# Changing a minibinder against an ArpU family transcriptional regulator

The surface that the binder covered on this ArpU family transcriptional regulator was made of helices and their adjoining loops. It offered a patch of leucine, isoleucine and methionine side chains, several tyrosines and a loop bearing acidic residues. The 78-residue minibinder lay across it mainly through its second helix.

Target sequence: MNDLGLLYSDDQVNAAITESQKILKSYRQLKVLKKIKFPNIKSPTFSDMPRGGNGKVDSHLSAYINVISRIEQIERCVARCELLQSIILQHKYLDDTTYPQWKLAEMSGYSVRRYNDYLNSALLQFASAYRVL

Starting binder: MTAAEMAARLRRILEKYGDKLDPDLRAIIRMNASAAEYNVEKGTEDENIEEIYAIVMEAFYEQREESSDDDEDEEDEQ

Co-folded model of the target and the binder:
């Protein structure tokens, strides 16, 4: 029984973990998209957005805001985890460098089993933060 | 700061204080040192290195204050 077994079934816990993995796996792609499609970090179109109505300008602004918002939401959710768990998620999903799973466990100094328990805990903490944010 | 410099600083902490650190803090420090070493080996950079280092060092200093370790006066680098 995992840490949430008092209130949730194993299926609900596994679904939360799977949802977190899907969201976190998108982070690197979002960062690439931000860099390629919106190379200027300032947001002049956001602040001085013309009312041009419902044309392509609105669609472009919406895409930019959506990418930025998703990146920031993921970063905030990771930051709301306990420190060890946030570091685990940072290196697994958020770093530009991709590490093999065996390397991540080795880096922690924990057994593979204990590292995986912490990773699952981190994914659950992320899911909890993400559903509130 | 460079990945090599961060790795060196964190490895020194692990060598000096290893078994005196809370196990979770030791893992945090070890993971970040190892990640920095991997980046040096691969010739890659992560954009958050200084922010992560600051967070790790804050946690380290907080733990030292609570622990009141008797080894806090080490002077190997004088």
């Amino acid at each position: 029984m995992n840490d949430l077994g008092l209130l949730y079934s194993d299926d609900q816990v596994n679904a939360a973990i799977t949802e977190s993995q899907k969201i976190l796996k998108s982070y690197r792609q979002l960062k690439v998209l931000k860099k390629i499609k919106f190379p200027n970090i300032k947001s002049p179109t956001f602040s001085d957005m013309p009312r041009g109505g419902n044309g392509k300008v609105d669609s472009h602004l919406s895409a930019y805001i959506n990418v930025i918002s998703r990146i920031e939401q993921i970063e905030r959710c990771v930051a709301r985890c306990e420190l060890l768990q946030s570091i685990i998620l940072q290196h697994k999903y958020l770093d530009d460098t991709t590490y093999p799973q065996w390397k991540l466990a080795e880096m922690s100094g924990y057994s593979v089993r204990r590292y995986n328990d912490y990773l699952n805990s981190a994914l659950l903490q992320f899911a909890s933060a993400y559903r509130v944010l | 700061m460079t990945a090599a410099e961060m790795a060196a600083r964190l490895r020194r902490i692990l060598e000096k204080y290893g078994d005196k650190l809370d196990p979770d803090l030791r893992a945090i420090i070890r993971m970040n040192a190892s990640a920095a070493e991997y980046n040096v080996e691969k010739g890659t950079e992560d954009e958050n290195i200084e922010e992560i280092y600051a967070i790790v060092m804050e946690a380290f200093y907080e733990q030292r204050e609570e622990s009141s370790d008797d080894d806090e006066d080490e002077e190997d680098e004088q």

All structures and binding outcomes here are computer predictions, not measurements. Each mutant was built on the running best and compared with it, and its changes were dropped unless stated otherwise. Changes came in pairs, so their separate effects could only be inferred.

## p.Met31Glu and p.Tyr38His

The binder's Met31 nestled among target Ile87, Ile88, His91, Met107 and Ser108, while its Tyr38 lay against target Thr97, Tyr99 and Lys103. The mutant's predicted interaction lost a great deal of strength against the running best. It could not be placed reliably on the target. Burying a carboxylate in a largely nonpolar pocket was probably costly, and the smaller histidine may have added to the loss.

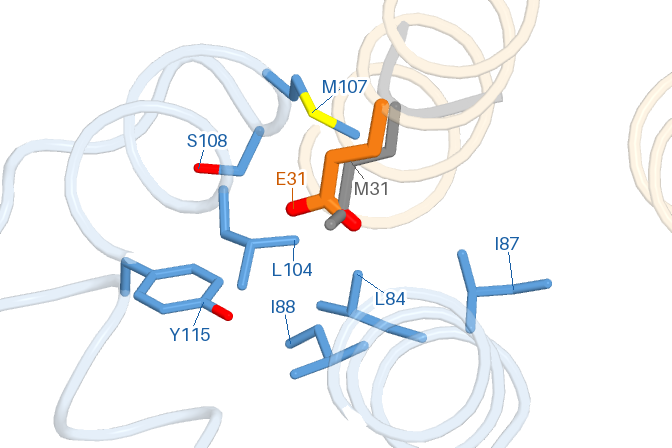
The p.Met31Glu change laid onto the earlier design's pose near target Ile87, Ile88 and Met107, with the old side chain gray, the new one orange and target residues blue. Dashes in these pictures mark polar contacts in a single prediction; some don't hold up in repeat predictions, and the text doesn't count them.

## p.Asp46Glu and p.Glu47Met

Binder Asp46 hydrogen-bonded to the backbone of target Asp96 and Thr97, but sat near the like charges of Asp95 and Asp96. Binder Glu47 formed a salt bridge with target Lys31. In terms of predicted binding, the pair was an improvement, and it became the running best.

Glu46 stayed near target Asp95 without the old hydrogen bonds, Met47 found no lasting partner, and binder Asn39 gained a hydrogen bond to target Tyr99. Less negative charge beside the acidic loop may have helped, though the contacts explained the gain poorly.

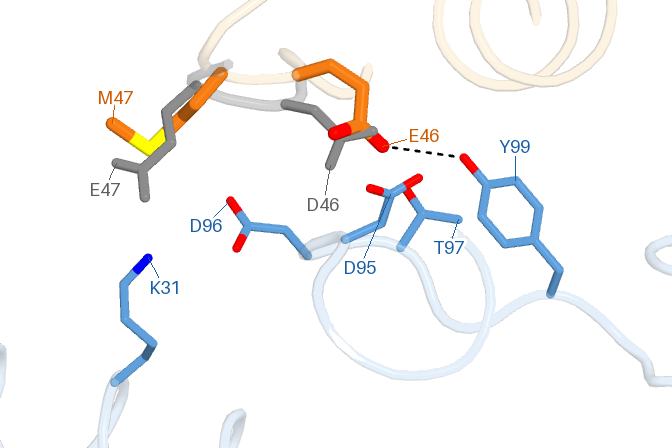
The p.Asp46Glu and p.Glu47Met changes with target Lys31, Asp95, Asp96 and Thr97.

## p.Arg30Trp and p.Ala35Ser

Binder Arg30 hydrogen-bonded to the backbone of target Glu106 and Met107 and rested against Met107 and Gly109. Binder Ala35 touched target His91 and Tyr99. The mutant was predicted to associate far less readily than the running best, and no dependable bound arrangement emerged. Tryptophan probably could not copy arginine's reach to the backbone carbonyls, while serine put a hydroxyl into a snug contact.

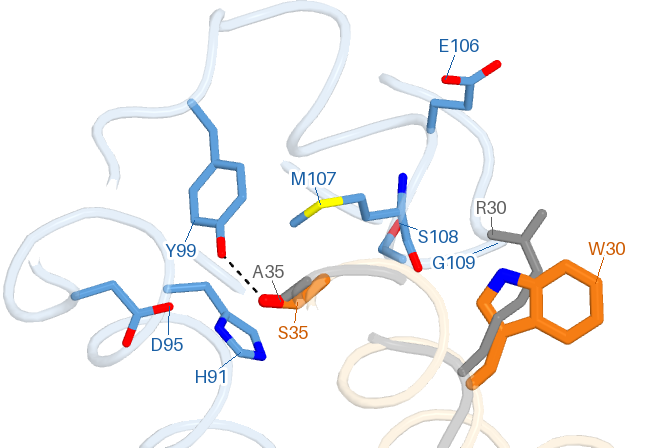
The p.Arg30Trp and p.Ala35Ser changes with target His91, Tyr99, Glu106 and Met107.

## p.Ala35Arg and p.Glu46Lys

Binder Ala35 sat against target His91 and Tyr99, and binder Glu46 lay near target Asp95. The modelled interaction was much weaker than that of the running best.

Arg35 kept the His91 contact and formed a salt bridge with target Asp95, and Lys46 touched target Asp96. However, binder Met31, Asn32 and Tyr38 lost contacts with target Met107, His91 and Lys103, respectively. The bulky arginine may have pried the helix away, outweighing the charge match.

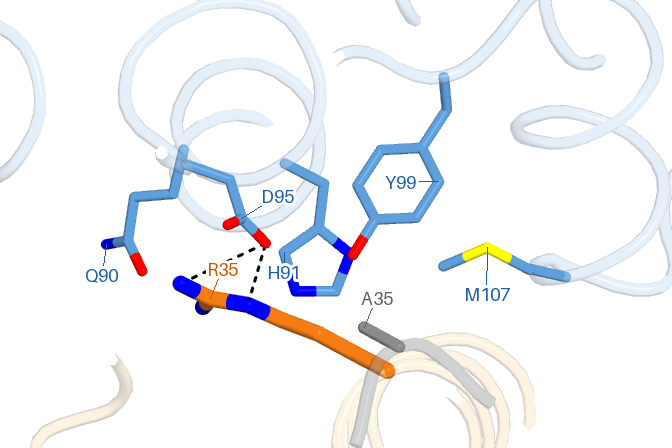
The p.Ala35Arg change with target His91, Asp95 and Tyr99.

## p.Asn39Lys and p.Glu45Gln

Binder Asn39 hydrogen-bonded to target Thr97 and Tyr99, while binder Glu45 only grazed target Asp96. For predicted binding, these changes were neither a gain nor a loss. Lys39 traded the hydrogen bonds for a salt bridge with target Asp95, Gln45 made no regular contact, and binder Met31 and Asn32 lost touch with target His91. The gains and losses apparently cancelled.

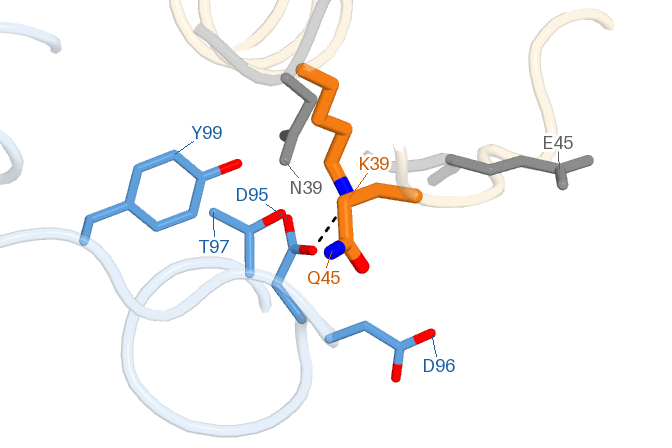
The p.Asn39Lys and p.Glu45Gln changes with target Asp95, Asp96, Thr97 and Tyr99.

## p.Met31Ala and p.Ala35Val

Binder Met31 filled the pocket between target Ile87 and Met107, with binder Ala35 a turn away against target His91 and Tyr99. This mutant was expected to associate much less readily than the running best. Its position on the target was uncertain. Alanine probably left the pocket empty, while branched valine may have crowded its neighbors.

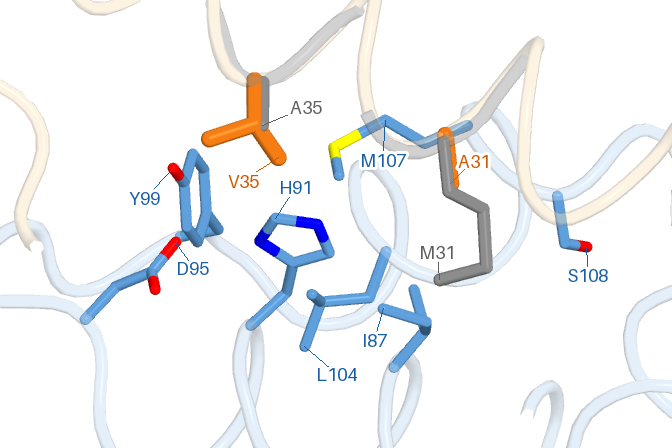
The p.Met31Ala and p.Ala35Val changes laid onto the earlier design's pose, with target Ile87, His91, Tyr99 and Met107.

## p.Arg30Asp and p.Met31Asn

Binder Arg30 held the backbone of target Glu106 and Met107, and binder Met31 occupied the adjacent pocket. The predicted interaction weakened sharply against the running best, leaving no trustworthy docked structure. Aspartate cannot donate hydrogen bonds to carbonyls, and asparagine is short and polar, so both anchors were probably lost at once.

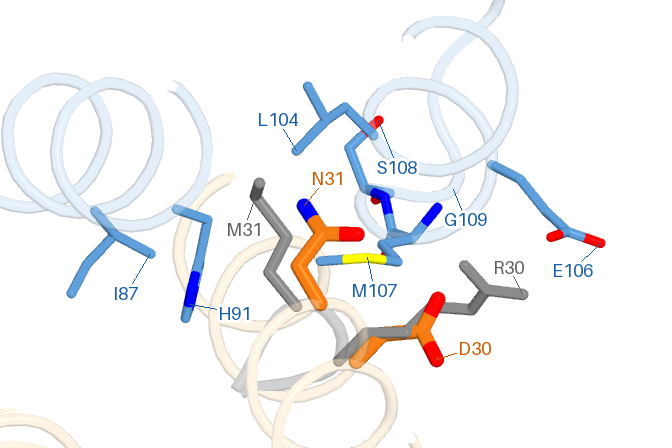
The p.Arg30Asp and p.Met31Asn changes laid onto the earlier design's pose, with target Ile87, Glu106 and Met107.

## p.Arg30Ile and p.Asn32Ile

Besides Arg30's backbone bonds, this pair replaced binder Asn32, which touched target Ile87 and hydrogen-bonded to His91. In predicted binding, it was a large step backward.

Ile30 merely brushed target Met107, Ser108 and Gly109, and Ile32 kept only the Ile87 contact. Binder Pro23 and Asp24 also lost hydrogen bonds to target Tyr110. New nonpolar contacts from binder Met31 and Ala35 apparently could not make up for the missing arginine.

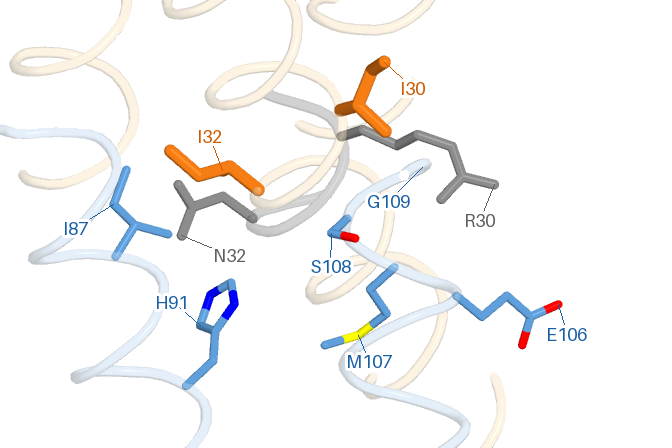
The p.Arg30Ile and p.Asn32Ile changes with target Ile87, His91, Met107 and Gly109.

## p.Arg30Lys and p.Glu46Asp

Binder Arg30 bonded to the backbone of target Glu106 and Met107, and binder Glu46 neighbored target Asp95. The mutant was computed to associate far less readily than the running best.

Lys30 touched only target Gly109, Asp46 remained near Asp95, and binder Met31 lost target His91. Positive charge alone seemed insufficient at position 30, perhaps because lysine lacks arginine's broad array of donors. The return to Asp46 may also have contributed.

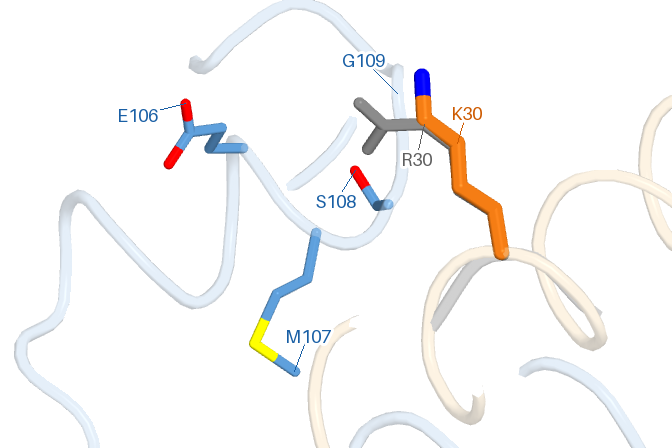
The p.Arg30Lys change with target Glu106, Met107, Ser108 and Gly109.

## p.Thr44Leu and p.Met47Phe

Binder Thr44 skimmed target Thr97, and binder Met47 had no consistent partner. The predicted interaction kept about the strength of the running best. Leu44 settled against target Thr97 and Phe47 reached target His91, but binder Ile28 lost target Ile87 and binder Met31 lost His91. Added contact at the rim may simply have offset losses at the center.

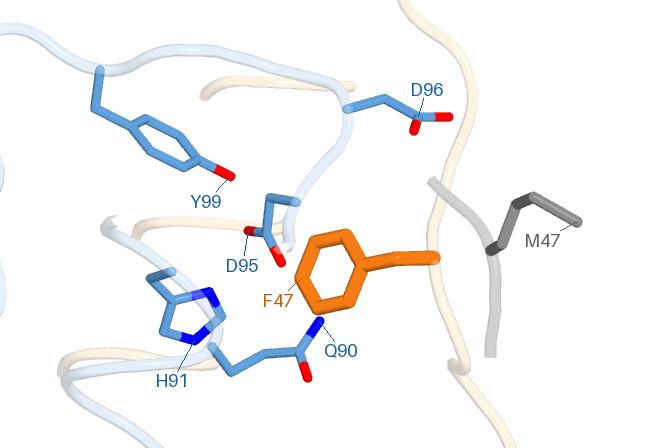
The p.Met47Phe change with target Gln90, His91 and Asp95.

## p.Arg30Lys and p.Ala35Tyr

Binder Arg30 gripped the target backbone at Glu106 and Met107, while binder Ala35 fitted against target His91 and Tyr99. For modelled binding, this was a major setback, with no reliable placement on the target. Lysine probably missed the backbone bonds again, and tyrosine was likely too large for alanine's space.

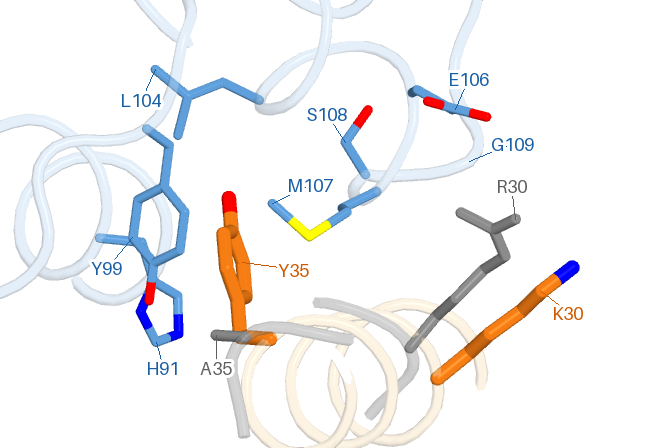
The p.Arg30Lys and p.Ala35Tyr changes with target His91, Tyr99, Glu106 and Met107.

## p.Pro23Met and p.Asp24Ile

The backbone of binder Pro23 hydrogen-bonded to target Tyr110. Binder Asp24 touched target Leu84 and bonded to Tyr110 and Tyr118. The mutant was predicted to associate about as readily as the running best.

Met23 kept the backbone bond and leaned on Tyr110, whereas Ile24 retained only Leu84. Either Asp24's hydrogen bonds were worth little, or the new nonpolar surface compensated for them.

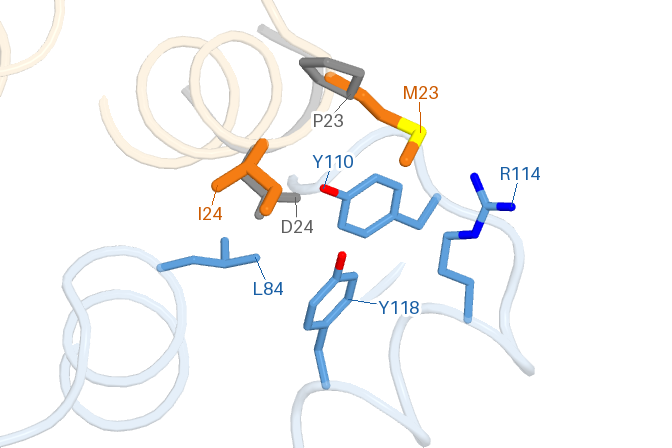
The p.Pro23Met and p.Asp24Ile changes with target Leu84, Tyr110 and Tyr118.

## p.Arg30Tyr and p.Asn39Met

Both old binder residues made hydrogen bonds, Arg30 to the backbone of target Glu106 and Met107, and Asn39 to target Thr97 and Tyr99. The computed interaction fell far short of the running best in strength.

Tyr30 lay over target Met107, Ser108 and Gly109 without those bonds, and Met39 hardly reached the acidic loop. Binder Pro23 and Asp24 also lost their bonds to the target's tyrosines. Surface contact seemed a poor substitute for so much polar pairing.

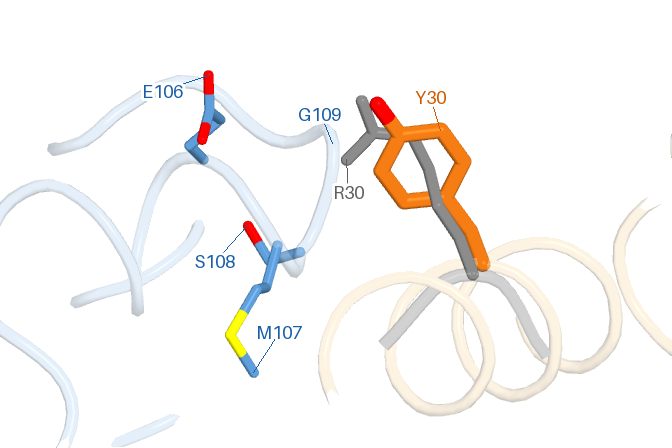
The p.Arg30Tyr change with target Glu106, Met107, Ser108 and Gly109.

## p.Asn32Val and p.Ile52Gln

Binder Asn32 touched target Ile87 and hydrogen-bonded to His91. Binder Ile52, on the third helix, had no persistent contact in the running best. In terms of predicted binding, the pair was an improvement and was carried forward as the new running best.

Val32 kept the Ile87 contact, while Gln52 touched Ile87 and hydrogen-bonded to target Gln90, His91 and Asp95. Binder Met31, Ala35 and Tyr38 gained target Leu84, Met107 and Pro100, respectively, although some other contacts lapsed. Glutamine's amide, both donor and acceptor, plausibly took over the bond to His91 and left valine a nonpolar role.

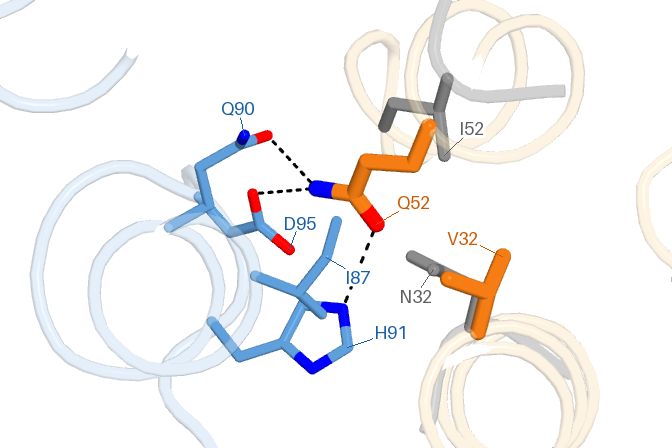
The p.Asn32Val and p.Ile52Gln changes with target Ile87, Gln90, His91 and Asp95.

## p.Pro23Asp and p.Ala35Val

Binder Pro23 now only grazed target Tyr110, and binder Ala35 touched target His91, Tyr99 and Met107. The mutant was expected to associate less readily than the running best.

Asp23 gained a backbone bond to Tyr110 and a salt bridge with target Arg114, and Val35 kept alanine's partners. Yet binder Met31, Tyr38 and Asn39 lost close contact with target Leu84, Pro100 and Thr97, respectively. Even valine's modest bulk may have shifted the helix.

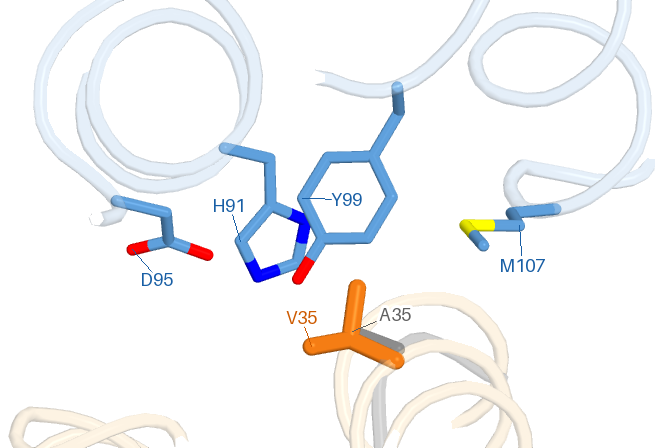
The p.Ala35Val change with target His91, Tyr99 and Met107.

## p.Asp24Glu and p.Asn39Arg

Binder Asp24 rested on target Leu84, while binder Asn39 bonded to target Thr97 and Tyr99. The predicted interaction lost strength against the running best.

Glu24 bonded to target Tyr118 but approached the like charge of target Glu82. Arg39 kept the Tyr99 bond and formed a salt bridge with target Asp95, while binder Glu46 lost contacts with that loop. Repulsion at one end or displacement at the other could account for the loss.

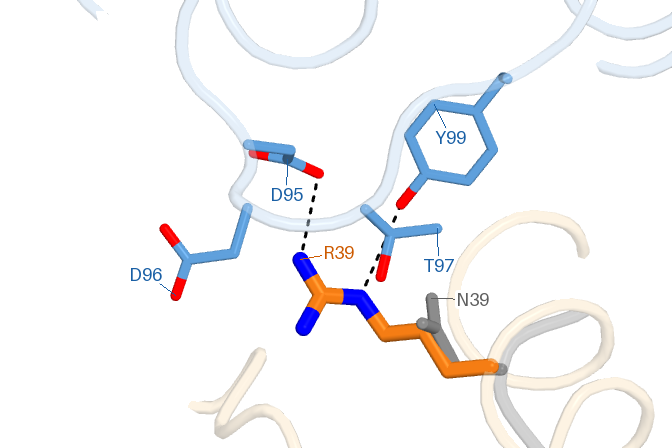
The p.Asn39Arg change with target Asp95, Thr97 and Tyr99.

## p.Arg30Glu and p.Glu46Ala

Binder Arg30 still bonded to the backbone of target Glu106 and Met107. In this running best, binder Glu46 lay against target Asp95 and Asp96 and hydrogen-bonded to Asp96 and Thr97. For predicted binding, the changes were a step backward.

Glu30 made only glancing contact and Ala46 nothing lasting, although binder Asn48 gained a bond to the backbone of target Asp96. Losing both residues' hydrogen bonds probably outweighed any relief from repulsion at position 46.

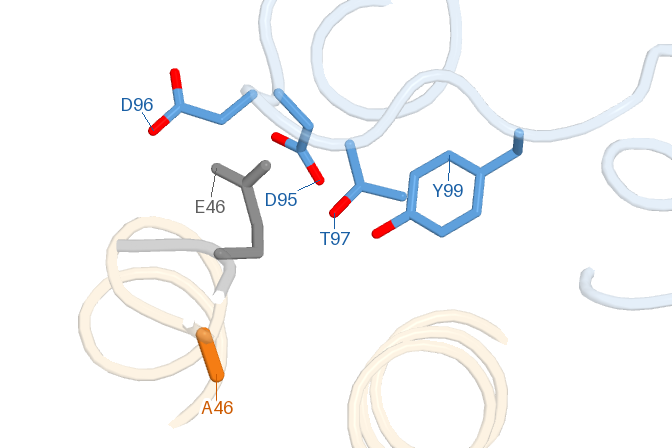
The p.Glu46Ala change with target Asp95, Asp96 and Thr97.

## p.Asp24Ser and p.Glu46Asn

Binder Asp24 touched target Leu84, and binder Glu46 bonded to the acidic loop despite its charge. The mutant was modelled to associate about as readily as the running best. Ser24 kept Leu84, Asn46 bonded to target Asp95 and Tyr99, and binder Asn48 moved its bond from Asp95 to the backbone of Asp96. One polar network apparently replaced another of similar value.

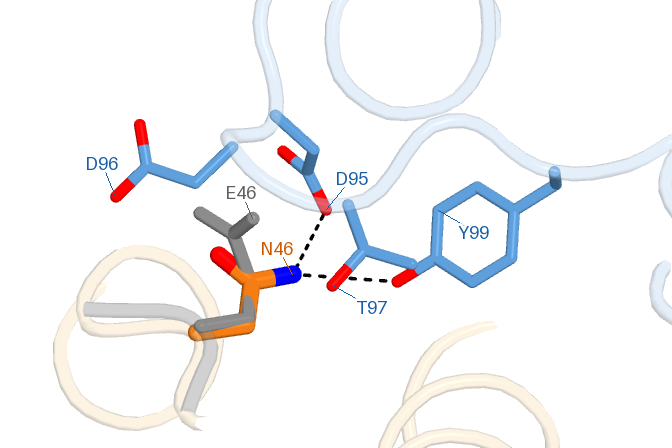
The p.Glu46Asn change with target Asp95, Asp96, Thr97 and Tyr99.

## p.Arg30Phe and p.Thr44Pro

Binder Arg30 supplied its bonds to the backbone of target Glu106 and Met107, while binder Thr44 lightly brushed target Thr97. The predicted interaction was weaker than that of the running best.

Phe30 covered target Met107, Ser108 and Gly109, and Pro44 had no stable contact. Binder Ala35 lost target Tyr99 and Met107, and binder Tyr38 lost Pro100. The missing arginine bonds were the likelier cause, though proline may have reshaped the binder's loop.

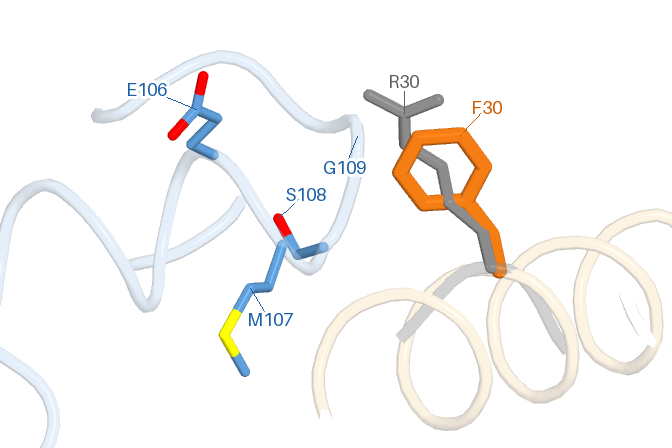
The p.Arg30Phe change with target Glu106, Met107, Ser108 and Gly109.

## The final design and the target's preferences

The overall best carried p.Asn32Val, p.Asp46Glu, p.Glu47Met and p.Ile52Gln. It was predicted to bind far better than the starting design, with a confidently modelled interface.

Final binder: MTAAEMAARLRRILEKYGDKLDPDLRAIIRMVASAAEYNVEKGTEEMNIEEQYAIVMEAFYEQREESSDDDEDEEDEQ

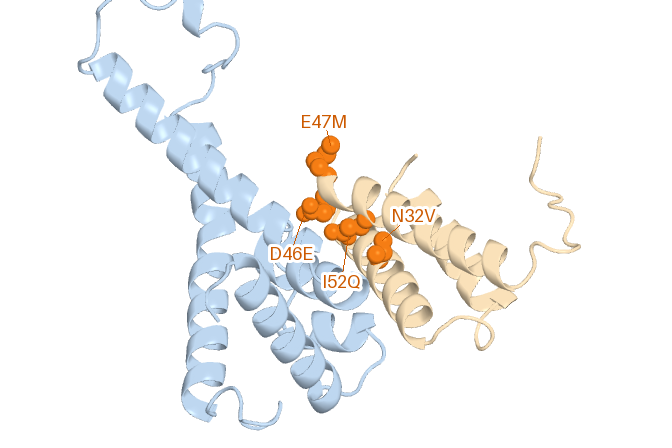
The whole final complex, with the target pale blue, the binder pale orange and the side chains that differ from the start as orange spheres.

The predictions favored a binder helix with arginine at position 30 to bond to the backbone of target Glu106 and Met107, methionine at 31 to fill the pocket by target Leu84, Ile87 and Ile88, and a small alanine at 35. Every mutant that replaced one of these fared worse, though always alongside a second change. Binder Ile28 and Tyr38 extended the contact on either side.

Around that core, the predictions favored nonpolar Val32 together with polar Gln52, which reached target Gln90, His91 and Asp95. Hydrogen-bonding side chains at binder positions 39 and 46 suited the target's acidic loop, while positions 23, 24, 44, 45 and 47 appeared more tolerant. The predictions argued against short or polar residues at binder position 31, extra bulk at 35 and even lysine at 30. They also gave no reason to chase salt bridges to target Asp95, since no mutant that made one came out ahead.